# Designing a nanobody against a DUF6233 domain-containing protein from Streptomyces

An arginine on a strand gives this target site its most distinctive feature: a positive charge beside a largely hydrophobic strip, with small polar residues and a helix close by. A binder here has to satisfy the charge, cover the greasy surface and still fit the polar edges. The target is a DUF6233 domain-containing protein from Streptomyces, and the binder is a nanobody. Every structure and every effect on binding below is a computed prediction, presumably a reasonable guess, and nothing here has been measured.

Target sequence: MTTTSHHGSRTPENADEERREAERRQAEERRLPPPEWLIERGLDRSSLVAVHTGDCWDPGKRQMPATREQARDAIRQQVPACSKCRPDTRLGLLE

Starting nanobody sequence: QVQLQESGGGLVQPGGSLRLSCAASGTISIYLGAGWYRQAPGKERELVASIFFNDSTEYAESVEGRFTISRDNVKNTLYLQMNSLKPEDTAMYYCRDDVRKSWGQGTQVTVSS

Residues are numbered sequentially along each chain, not by an antibody scheme. The arginine is target Arg41, and in the starting design it formed a salt bridge with binder Glu58 in CDR2. Binder Phe52 and Phe53, also in CDR2, covered the strand residues around it, including target Ile39 and Met64. Binder Tyr31 and Leu32 in CDR1 lay against the target helix at Asp73, and CDR3 reached the target loop around Ser46 and Leu48.

## Aspartate 98 to methionine

This mutant changed one CDR3 residue, aspartate 98 to methionine, and predicted affinity increased greatly. Asp98 had touched only target Ser46. Met98 covered Ser46, Ser47 and Leu48 of the target, and its backbone hydrogen-bonded with the backbone of Leu48. Elsewhere, binder Arg96 gained a salt bridge with target Asp44, while Phe52 gave up its contacts with Ser46 and Leu48. A long, uncharged side chain probably suits a surface that includes a leucine better than a short acidic one. The methionine was carried forward in the current lead.

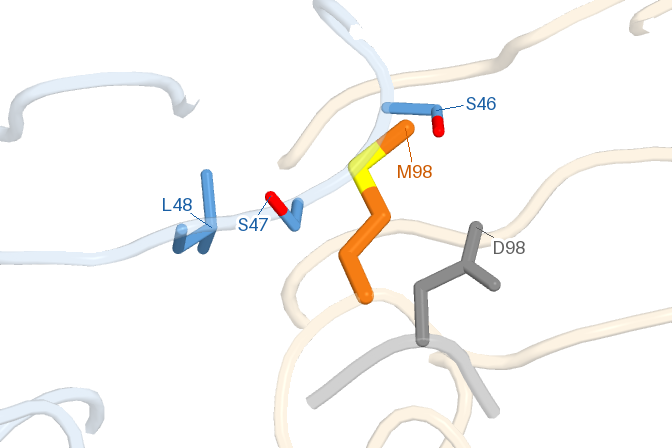
Aspartate 98 to methionine, with the old side chain in gray, the new one in orange and target Ser46, Ser47 and Leu48 in blue. Here and below, any dashes link polar atoms that lie close in one sampled model; the description keeps to bonds found in a majority of the models.

## Phenylalanine 52 to leucine, phenylalanine 53 to tyrosine, methionine 98 to phenylalanine

Two CDR2 substitutions, phenylalanine 52 to leucine and phenylalanine 53 to tyrosine, were joined by methionine 98 to phenylalanine in CDR3. Together they were expected to hurt binding, and the current lead stayed in place. Leu52 still met target Arg41 and Met64. Tyr53 hydrogen-bonded to the backbone of target Met64 and Pro65 but no longer packed against Leu48 or Met64. Phe98 lost the side-chain contact with Leu48, and the Arg96 salt bridge with target Asp44 disappeared. The new hydrogen bonds may not have repaid the lost hydrophobic contact, though the three effects cannot be separated.

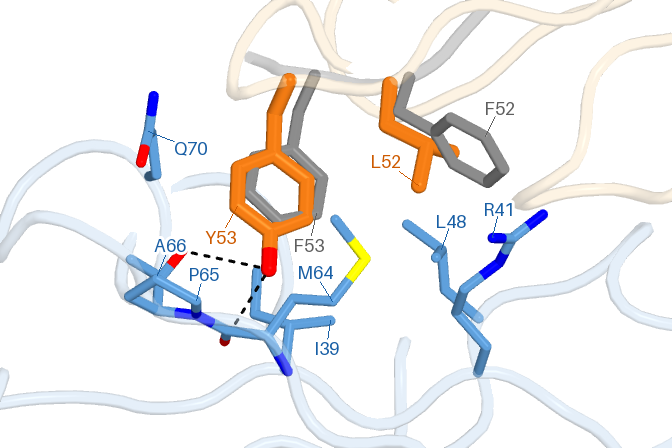
Phenylalanine 53 to tyrosine and phenylalanine 52 to leucine, beside target Ile39, Arg41, Leu48, Met64, Pro65, Ala66 and Gln70.

## Leucine 32 to lysine, phenylalanine 53 to tyrosine, glutamate 58 to tryptophan

Here leucine 32 in CDR1 became lysine, while phenylalanine 53 to tyrosine and glutamate 58 to tryptophan altered CDR2. The combination was predicted to be severely damaging and was not kept. In the current lead, Leu32 packed on target Asp73, Ala74 and Gln77, and Glu58 paired with target Arg41. No dependable bound arrangement emerged for the mutant, so its new contacts cannot be read. Tryptophan has no negative charge to offer Arg41, which may be part of the loss, but no single substitution can be blamed.

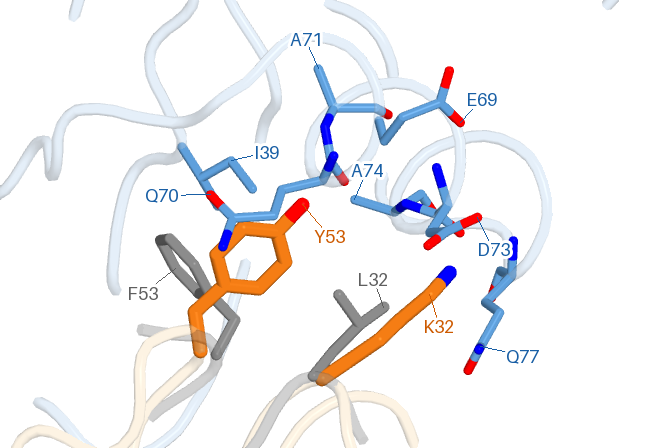
Phenylalanine 53 to tyrosine and leucine 32 to lysine, laid onto the earlier design's pose near target Ile39, Glu69, Gln70, Ala71, Asp73, Ala74 and Gln77.

## Tyrosine 31 to isoleucine, asparagine 54 to aspartate, arginine 100 to threonine

This mutant combined tyrosine 31 to isoleucine in CDR1, asparagine 54 to aspartate in CDR2 and arginine 100 to threonine in CDR3. Predicted affinity decreased, leaving the current lead unchanged. Tyr31 had rested on target Asp73, a contact Ile31 did not keep. Asp54 settled against target Met64, where Asn54 had made only slight contact, and Thr100 lost Arg100's light touch on Gln77 and Gln78. Ser50 of the binder gained a hydrogen bond to the backbone of target Arg45. Shorter side chains at 31 and 100 probably reached the target less well, but the shares of the loss are unknown.

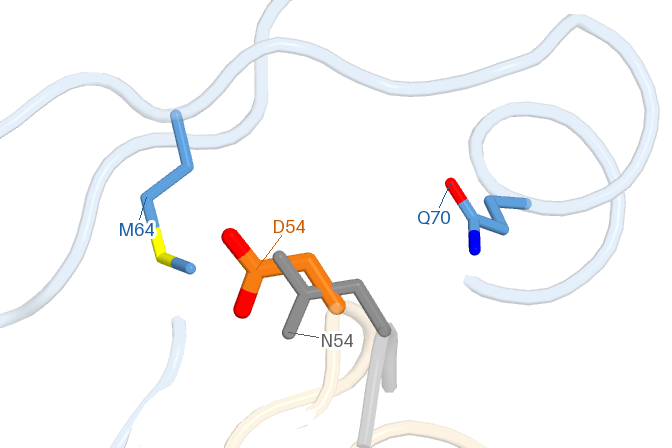
Asparagine 54 to aspartate, beside target Met64 and Gln70.

## Leucine 32 to phenylalanine, phenylalanine 52 to asparagine, glutamate 58 to leucine

Leucine 32 to phenylalanine changed CDR1, and phenylalanine 52 to asparagine and glutamate 58 to leucine changed CDR2. The set was expected to hurt badly, so none of it was adopted. In the current lead these positions held the helix contact at target Asp73, Ala74 and Gln77, the packing on Arg41 and Met64, and the salt bridge with Arg41. The prediction settled on no reliable placement for the mutant. Replacing Glu58 with leucine removed the charge that had matched Arg41, a plausible contributor, yet the other two substitutions could matter as much.

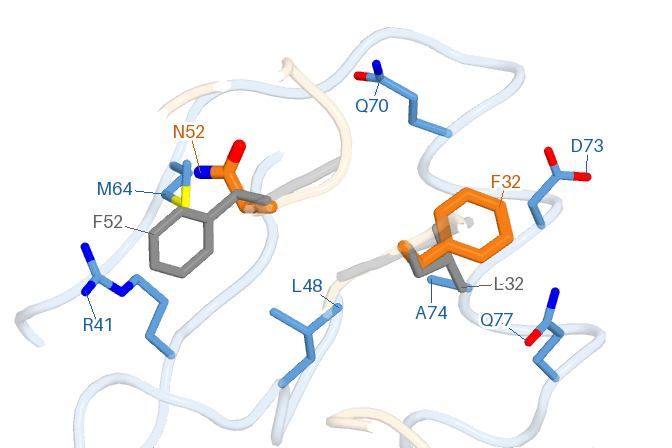
Leucine 32 to phenylalanine and phenylalanine 52 to asparagine, laid onto the earlier design's pose near target Arg41, Leu48, Met64, Gln70, Asp73, Ala74 and Gln77.

## Leucine 32 to isoleucine, glycine 33 to phenylalanine, lysine 101 to glutamine

Two neighboring CDR1 substitutions, leucine 32 to isoleucine and glycine 33 to phenylalanine, came with lysine 101 to glutamine in CDR3. The trio was predicted to be advantageous and became the current lead. Ile32 kept the contacts with target Asp73, Ala74 and Gln77. Gly33 had made no lasting contact, whereas Phe33 covered Ser46, Ser47 and Leu48. Gln101 exchanged packing on Ser47 for a hydrogen bond to the backbone of Ser46. Binder Arg100 also gained hydrogen bonds to target Gln77, while Tyr37 lost its hydrogen bond to Ser46. The added ring at 33 likely buried more target surface, but the gain belongs to the group.

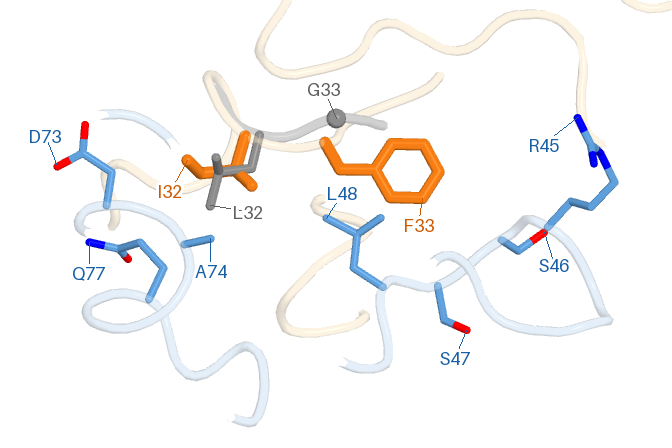
Leucine 32 to isoleucine and glycine 33 to phenylalanine, near target Arg45, Ser46, Ser47, Leu48, Asp73, Ala74 and Gln77.

## Isoleucine 28 to serine

In CDR1, isoleucine 28 to serine was tested alone. It was expected to hurt, and isoleucine was retained. Ile28 had only brushed target Gln77, and Ser28 made no lasting contact at all. Nearby, Ser29 no longer packed on Gln77 and Arg100 lost its hydrogen bond to that residue's backbone. Gln101 also lost its hydrogen bond to the backbone of Ser46, though the backbone of Phe53 gained one to target Gln70. Serine is smaller and more polar than isoleucine, so it probably supported this edge of the interface less well.

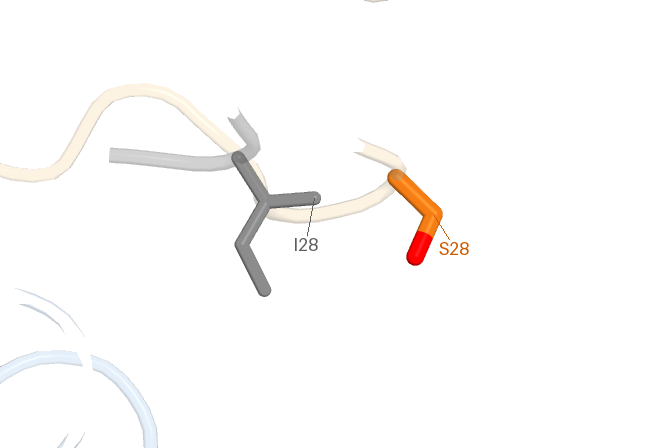
Isoleucine 28 to serine, with the old binder laid onto the new pose and no target residue close enough to be drawn.

## Isoleucine 32 to leucine

Isoleucine 32 to leucine restored the starting residue at this CDR1 position while leaving the rest of the current lead intact. Predicted affinity decreased, and isoleucine stayed. Both side chains packed on target Asp73, Ala74 and Gln77, so the direct contacts do not explain the difference. Around them, Tyr31 and Tyr37 gained hydrogen bonds to target Gln70 and Ser46. Against that, Ser29 lost its packing on Gln77, Val99 its packing on Val79, and Arg100 its hydrogen bond to the backbone of Gln77. With Phe33 beside it, isoleucine's different shape may simply fit better.

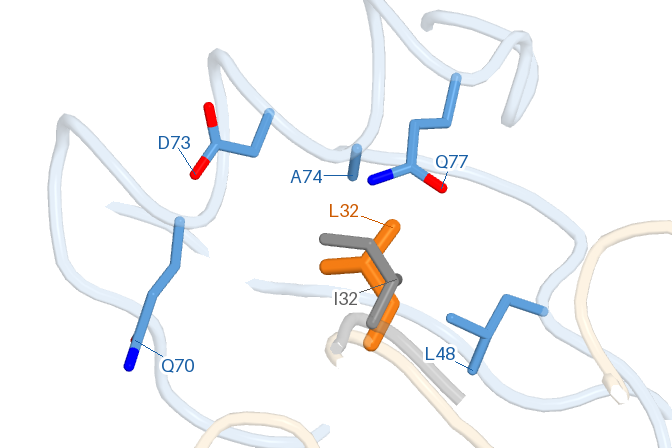
Isoleucine 32 to leucine, near target Leu48, Gln70, Asp73, Ala74 and Gln77.

## Tyrosine 31 to phenylalanine, asparagine 54 to leucine

This mutant paired tyrosine 31 to phenylalanine in CDR1 with asparagine 54 to leucine in CDR2. The pair was predicted to be severely damaging and was dropped. In the current lead, Tyr31 packed on target Asp73, while Asn54 lay loosely near Met64, Pro65 and Gln70. No trustworthy bound pose was found for the mutant, so neither replacement's contacts can be described. Both substitutions removed polar groups, which may have been costly beside Asp73 and Gln70. Which of them mattered more remains open.

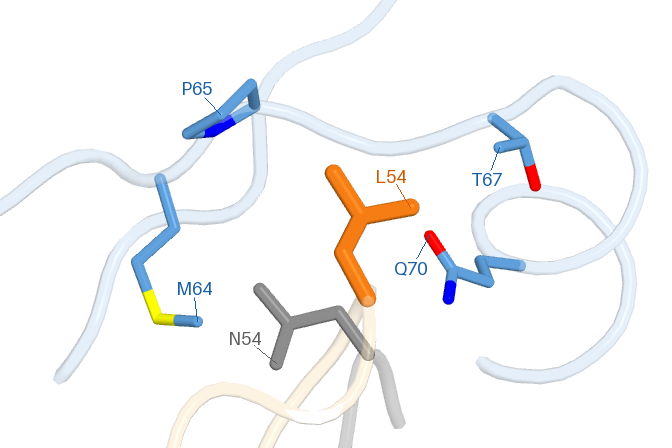
Asparagine 54 to leucine, near target Met64, Pro65, Thr67 and Gln70.

## Isoleucine 32 to leucine, phenylalanine 33 to alanine, asparagine 54 to aspartate

Isoleucine 32 to leucine and phenylalanine 33 to alanine altered CDR1, with asparagine 54 to aspartate added in CDR2. A large drop in affinity was predicted, and the current lead held. Leu32 kept the helix contacts. Ala33, however, touched only target Leu48, where Phe33 had also covered Ser46 and Ser47. Asp54 packed on Met64, and the hydrogen bonds from Arg100 to the Gln77 backbone and from Gln101 to the Ser46 backbone were lost. Alanine is too small to cover what phenylalanine did, a likely part of the loss, although three changes were made at once.

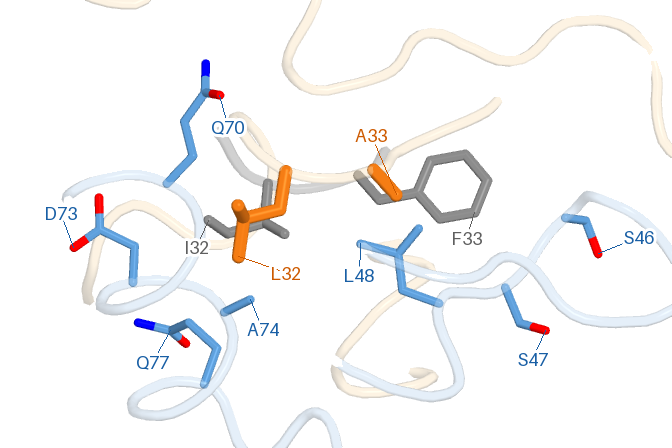
Isoleucine 32 to leucine and phenylalanine 33 to alanine, near target Ser46, Ser47, Leu48, Gln70, Asp73, Ala74 and Gln77.

## Serine 56 to aspartate

Serine 56 to aspartate was a lone substitution in CDR2. It was predicted to be tolerated, with affinity essentially unchanged, and serine was kept. Both residues made only slight contact with target Met64, and no other contact shifted. A side chain so lightly engaged probably has little influence, even when it gains a negative charge.

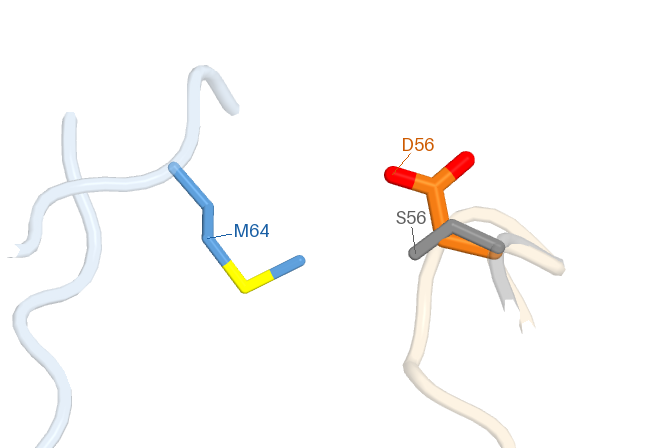
Serine 56 to aspartate, beside target Met64.

## Isoleucine 32 to tryptophan, asparagine 54 to aspartate

Isoleucine 32 to tryptophan in CDR1 was combined with asparagine 54 to aspartate in CDR2. The combination was expected to hurt badly and was set aside. Ile32 had packed on target Asp73, Ala74 and Gln77, and Asn54 had sat lightly near Met64, Pro65 and Gln70. The mutant yielded no dependable interface to compare. Tryptophan is much bulkier than isoleucine and may not fit against the helix, but the aspartate came with it, so the cause is not isolated.

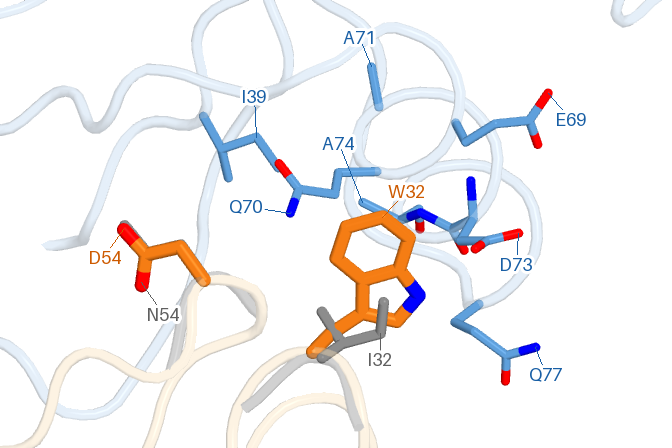
Isoleucine 32 to tryptophan and asparagine 54 to aspartate, laid onto the earlier design's pose near target Ile39, Glu69, Gln70, Ala71, Asp73, Ala74 and Gln77.

## Tyrosine 31 to histidine, serine 56 to tryptophan, methionine 98 to isoleucine

One substitution fell in each binding loop: tyrosine 31 to histidine, serine 56 to tryptophan and methionine 98 to isoleucine. Predicted affinity decreased sharply, and the current lead was unchanged. His31 replaced Tyr31's packing on target Asp73 with a hydrogen bond. Trp56 found only a faint contact with Arg41, and Ile98 scarcely met Ser46, which Met98 had packed against. Ile32 lost contact with Ala74, Val99 with Val79, and Arg100 its hydrogen bond to the backbone of Gln77. Isoleucine's shorter reach at 98 may have contributed, but the group's loss cannot be divided.

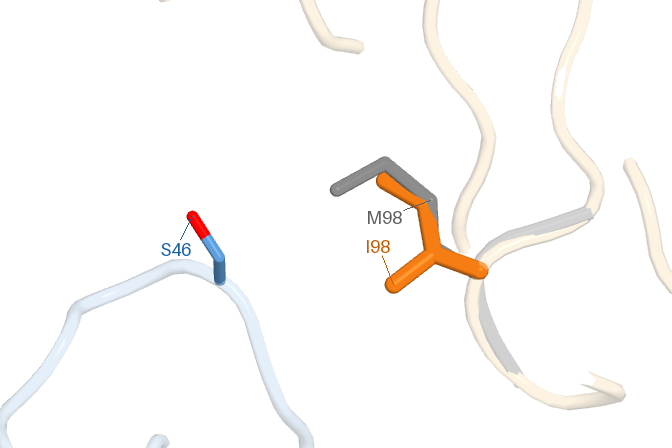
Methionine 98 to isoleucine, with the old binder laid onto the new pose beside target Ser46.

## Phenylalanine 53 to leucine

At CDR2 position 53, phenylalanine was changed to leucine with nothing else altered. The substitution was predicted to be tolerated, leaving affinity about the same, and the current lead kept phenylalanine. Leu53 packed on the same target residues, Ile39, Met64, Ala66 and Gln70. Tyr31 gained a hydrogen bond to the backbone of target Glu69, while Val99 lost contact with Val79 and Arg100 its hydrogen bond to the Gln77 backbone. Leucine is also hydrophobic, which probably explains why the aromatic ring could be spared.

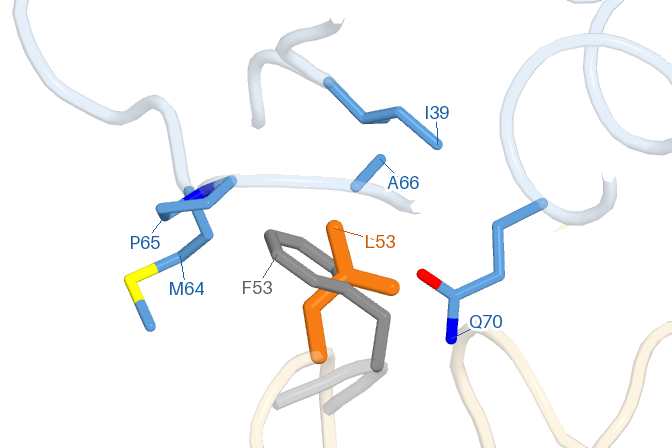
Phenylalanine 53 to leucine, with the old binder laid onto the new pose near target Ile39, Met64, Pro65, Ala66 and Gln70.

## Serine 29 to histidine, asparagine 54 to phenylalanine

Serine 29 to histidine in CDR1 was tried with asparagine 54 to phenylalanine in CDR2. Together they were predicted to be severely damaging, so neither was carried forward. Ser29 had packed on target Gln77, and Asn54 had lain lightly near Met64, Pro65 and Gln70. The prediction offered no reliable pose for the mutant. Both replacements are much larger than the originals and may have crowded the interface, though their separate effects are unknown.

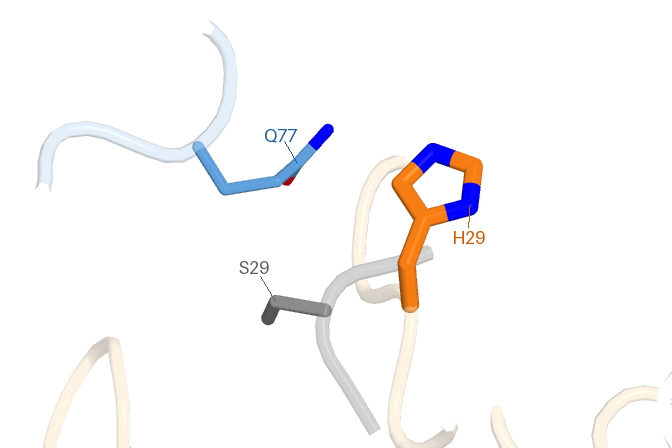
Serine 29 to histidine, laid onto the earlier design's pose beside target Gln77.

## Phenylalanine 33 to tyrosine, arginine 96 to threonine, methionine 98 to threonine

This mutant placed phenylalanine 33 to tyrosine in CDR1 alongside two CDR3 substitutions, arginine 96 to threonine and methionine 98 to threonine. It was expected to hurt greatly, and the current lead survived. Tyr33 packed only on target Ser46, losing Ser47 and Leu48. Thr96 lost Arg96's faint contact with Ser46, and Thr98 barely reached the residue Met98 had packed against. Tyr37 regained a hydrogen bond to Ser46, but Arg100 lost its hydrogen bonds to Gln77. Threonine is shorter and more polar than methionine, which may have weakened the CDR3 contact; the tyrosine cannot be judged from this group.

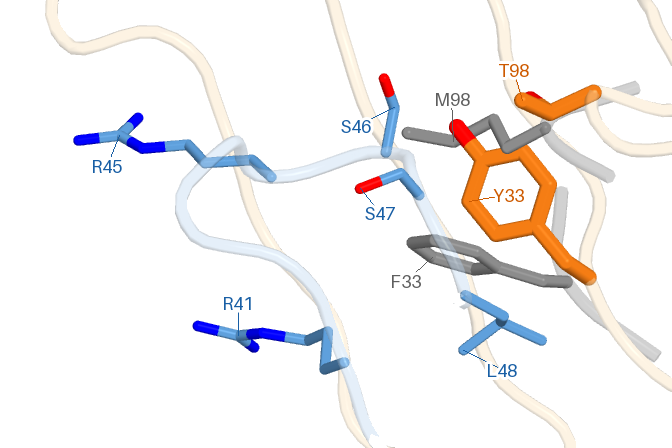
Phenylalanine 33 to tyrosine and methionine 98 to threonine, near target Arg41, Arg45, Ser46, Ser47 and Leu48.

## Phenylalanine 33 to histidine

Phenylalanine 33 to histidine tested this CDR1 position alone. Predicted affinity decreased by a large margin, and phenylalanine remained. His33 still packed on target Ser46 and Leu48 but lost Ser47. Phe52 gained contact with Leu48, yet Ser29 no longer packed on Gln77 and Arg100 lost its hydrogen bonds to that residue. Histidine's ring is smaller and more polar than phenylalanine's, so it probably covered the loop less well.

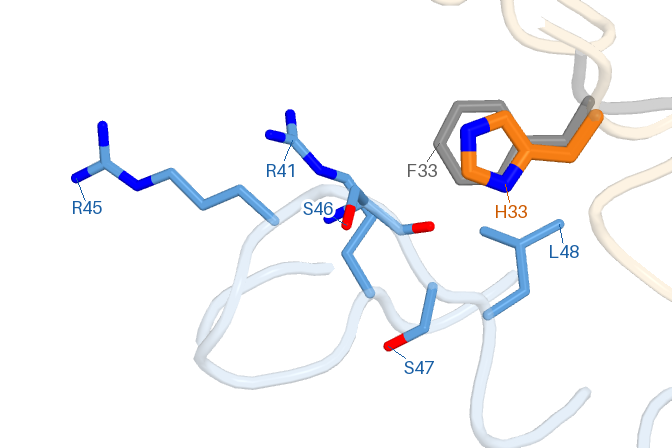
Phenylalanine 33 to histidine, near target Arg41, Arg45, Ser46, Ser47 and Leu48.

## Isoleucine 32 to glutamine

Isoleucine 32 to glutamine was another lone CDR1 substitution. It was predicted to be severely damaging and was rejected. Gln32 touched the same target residues, Asp73, Ala74 and Gln77, so contact alone does not account for the size of the drop. Ser29 lost its packing on Gln77, and Arg100 its hydrogen bond to the Gln77 backbone. A polar amide in place of a hydrophobic side chain was probably a poor match for the surface at Ala74.

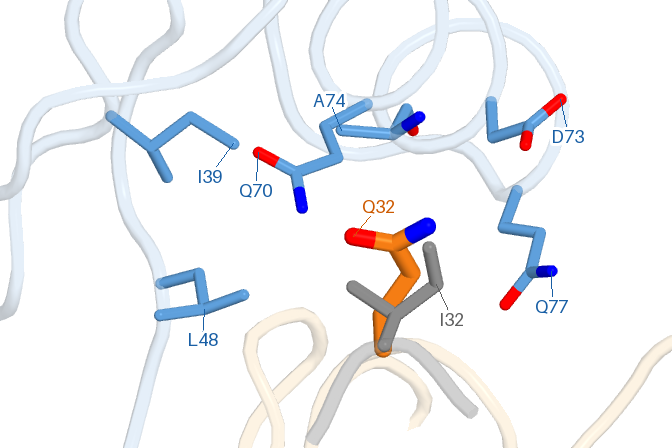
Isoleucine 32 to glutamine, near target Ile39, Leu48, Gln70, Asp73, Ala74 and Gln77.

## Phenylalanine 33 to tyrosine, arginine 100 to lysine

Phenylalanine 33 to tyrosine in CDR1 was paired with arginine 100 to lysine in CDR3. The pair was expected to help, and it replaced the current lead. Tyr33 kept the packing on target Ser46, Ser47 and Leu48 and added a hydrogen bond to the backbone of Arg45. Lys100 gave up Arg100's hydrogen bonds to Gln77 and made only slight contact there, while binder Thr27 gained a hydrogen bond to Gln77. Tyrosine probably helped by retaining an aromatic ring while adding a polar group, but lysine's share is unresolved.

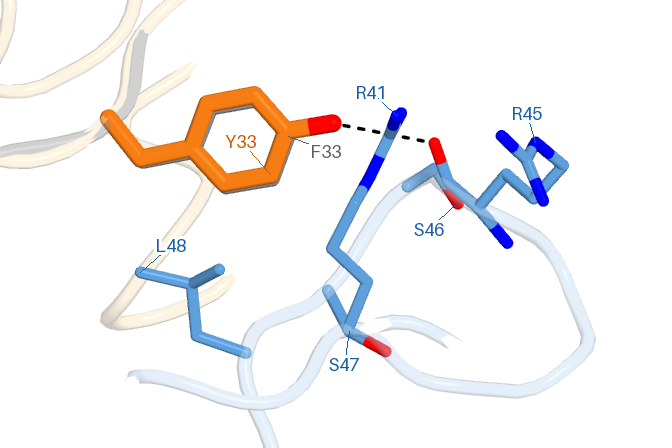
Phenylalanine 33 to tyrosine, near target Arg41, Arg45, Ser46, Ser47 and Leu48.

## The overall best design

The mutant carrying Tyr33 and Lys100 finished as the best design. It also kept Ile32, Met98 and Gln101, and its predicted affinity was far above that of the starting nanobody. Its interface was predicted with confidence, though whether it binds in reality is unknown.

Final nanobody sequence: QVQLQESGGGLVQPGGSLRLSCAASGTISIYIYAGWYRQAPGKERELVASIFFNDSTEYAESVEGRFTISRDNVKNTLYLQMNSLKPEDTAMYYCRDMVKQSWGQGTQVTVSS

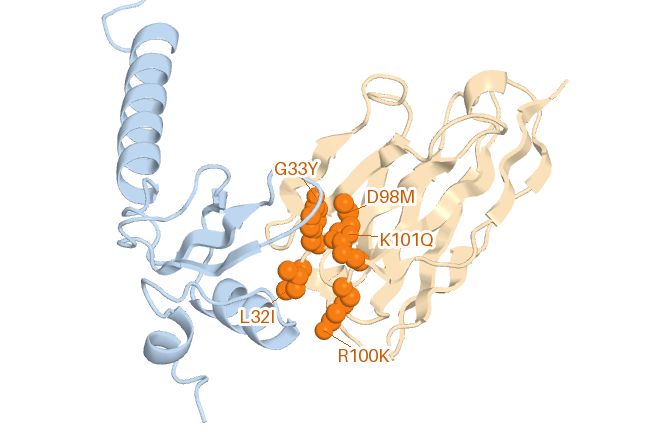
The whole final complex, with the target in pale blue, the binder in pale orange and the side chains that differ from the start as orange spheres.

## What this target wants from a binder

The predictions favor a hydrophobic side chain of moderate size at binder position 32, against target Asp73, Ala74 and Gln77. Isoleucine was preferred to leucine in the improved design, and glutamine was strongly disfavored. Lysine, phenylalanine and tryptophan appeared only in failing groups, so the case against them is weaker.

At position 33, a large aromatic residue that covers target Ser46, Ser47 and Leu48 is favored. Phenylalanine and tyrosine both appeared in improved designs, while histidine alone was a large step back. Tyrosine's failure alongside two CDR3 threonines shows that it depends on its surroundings.

Position 98 favors methionine over aspartate by a wide margin. Phenylalanine, isoleucine and threonine there all belonged to weaker groups, which supports keeping methionine without proving each alternative harmful.

In CDR2, the predictions support keeping Glu58 opposite target Arg41 and hydrophobic residues at 52 and 53. Leucine served as well as phenylalanine at 53. The evidence at 52 and 58 comes only from combinations, so it is suggestive.

At the edges, Ile28 is worth keeping, since serine alone was unfavorable. Position 56 tolerated aspartate. Changes at Tyr31 and Asn54 never accompanied an improvement, but neither position was tested alone. Gln101 and Lys100 arrived within successful groups, so they are reasonable to keep, with their own contributions unproven.

Above all, the predictions advise against polar replacements at 32, small or more polar ones at 33, and giving up the acidic partner of Arg41 without a single-substitution test.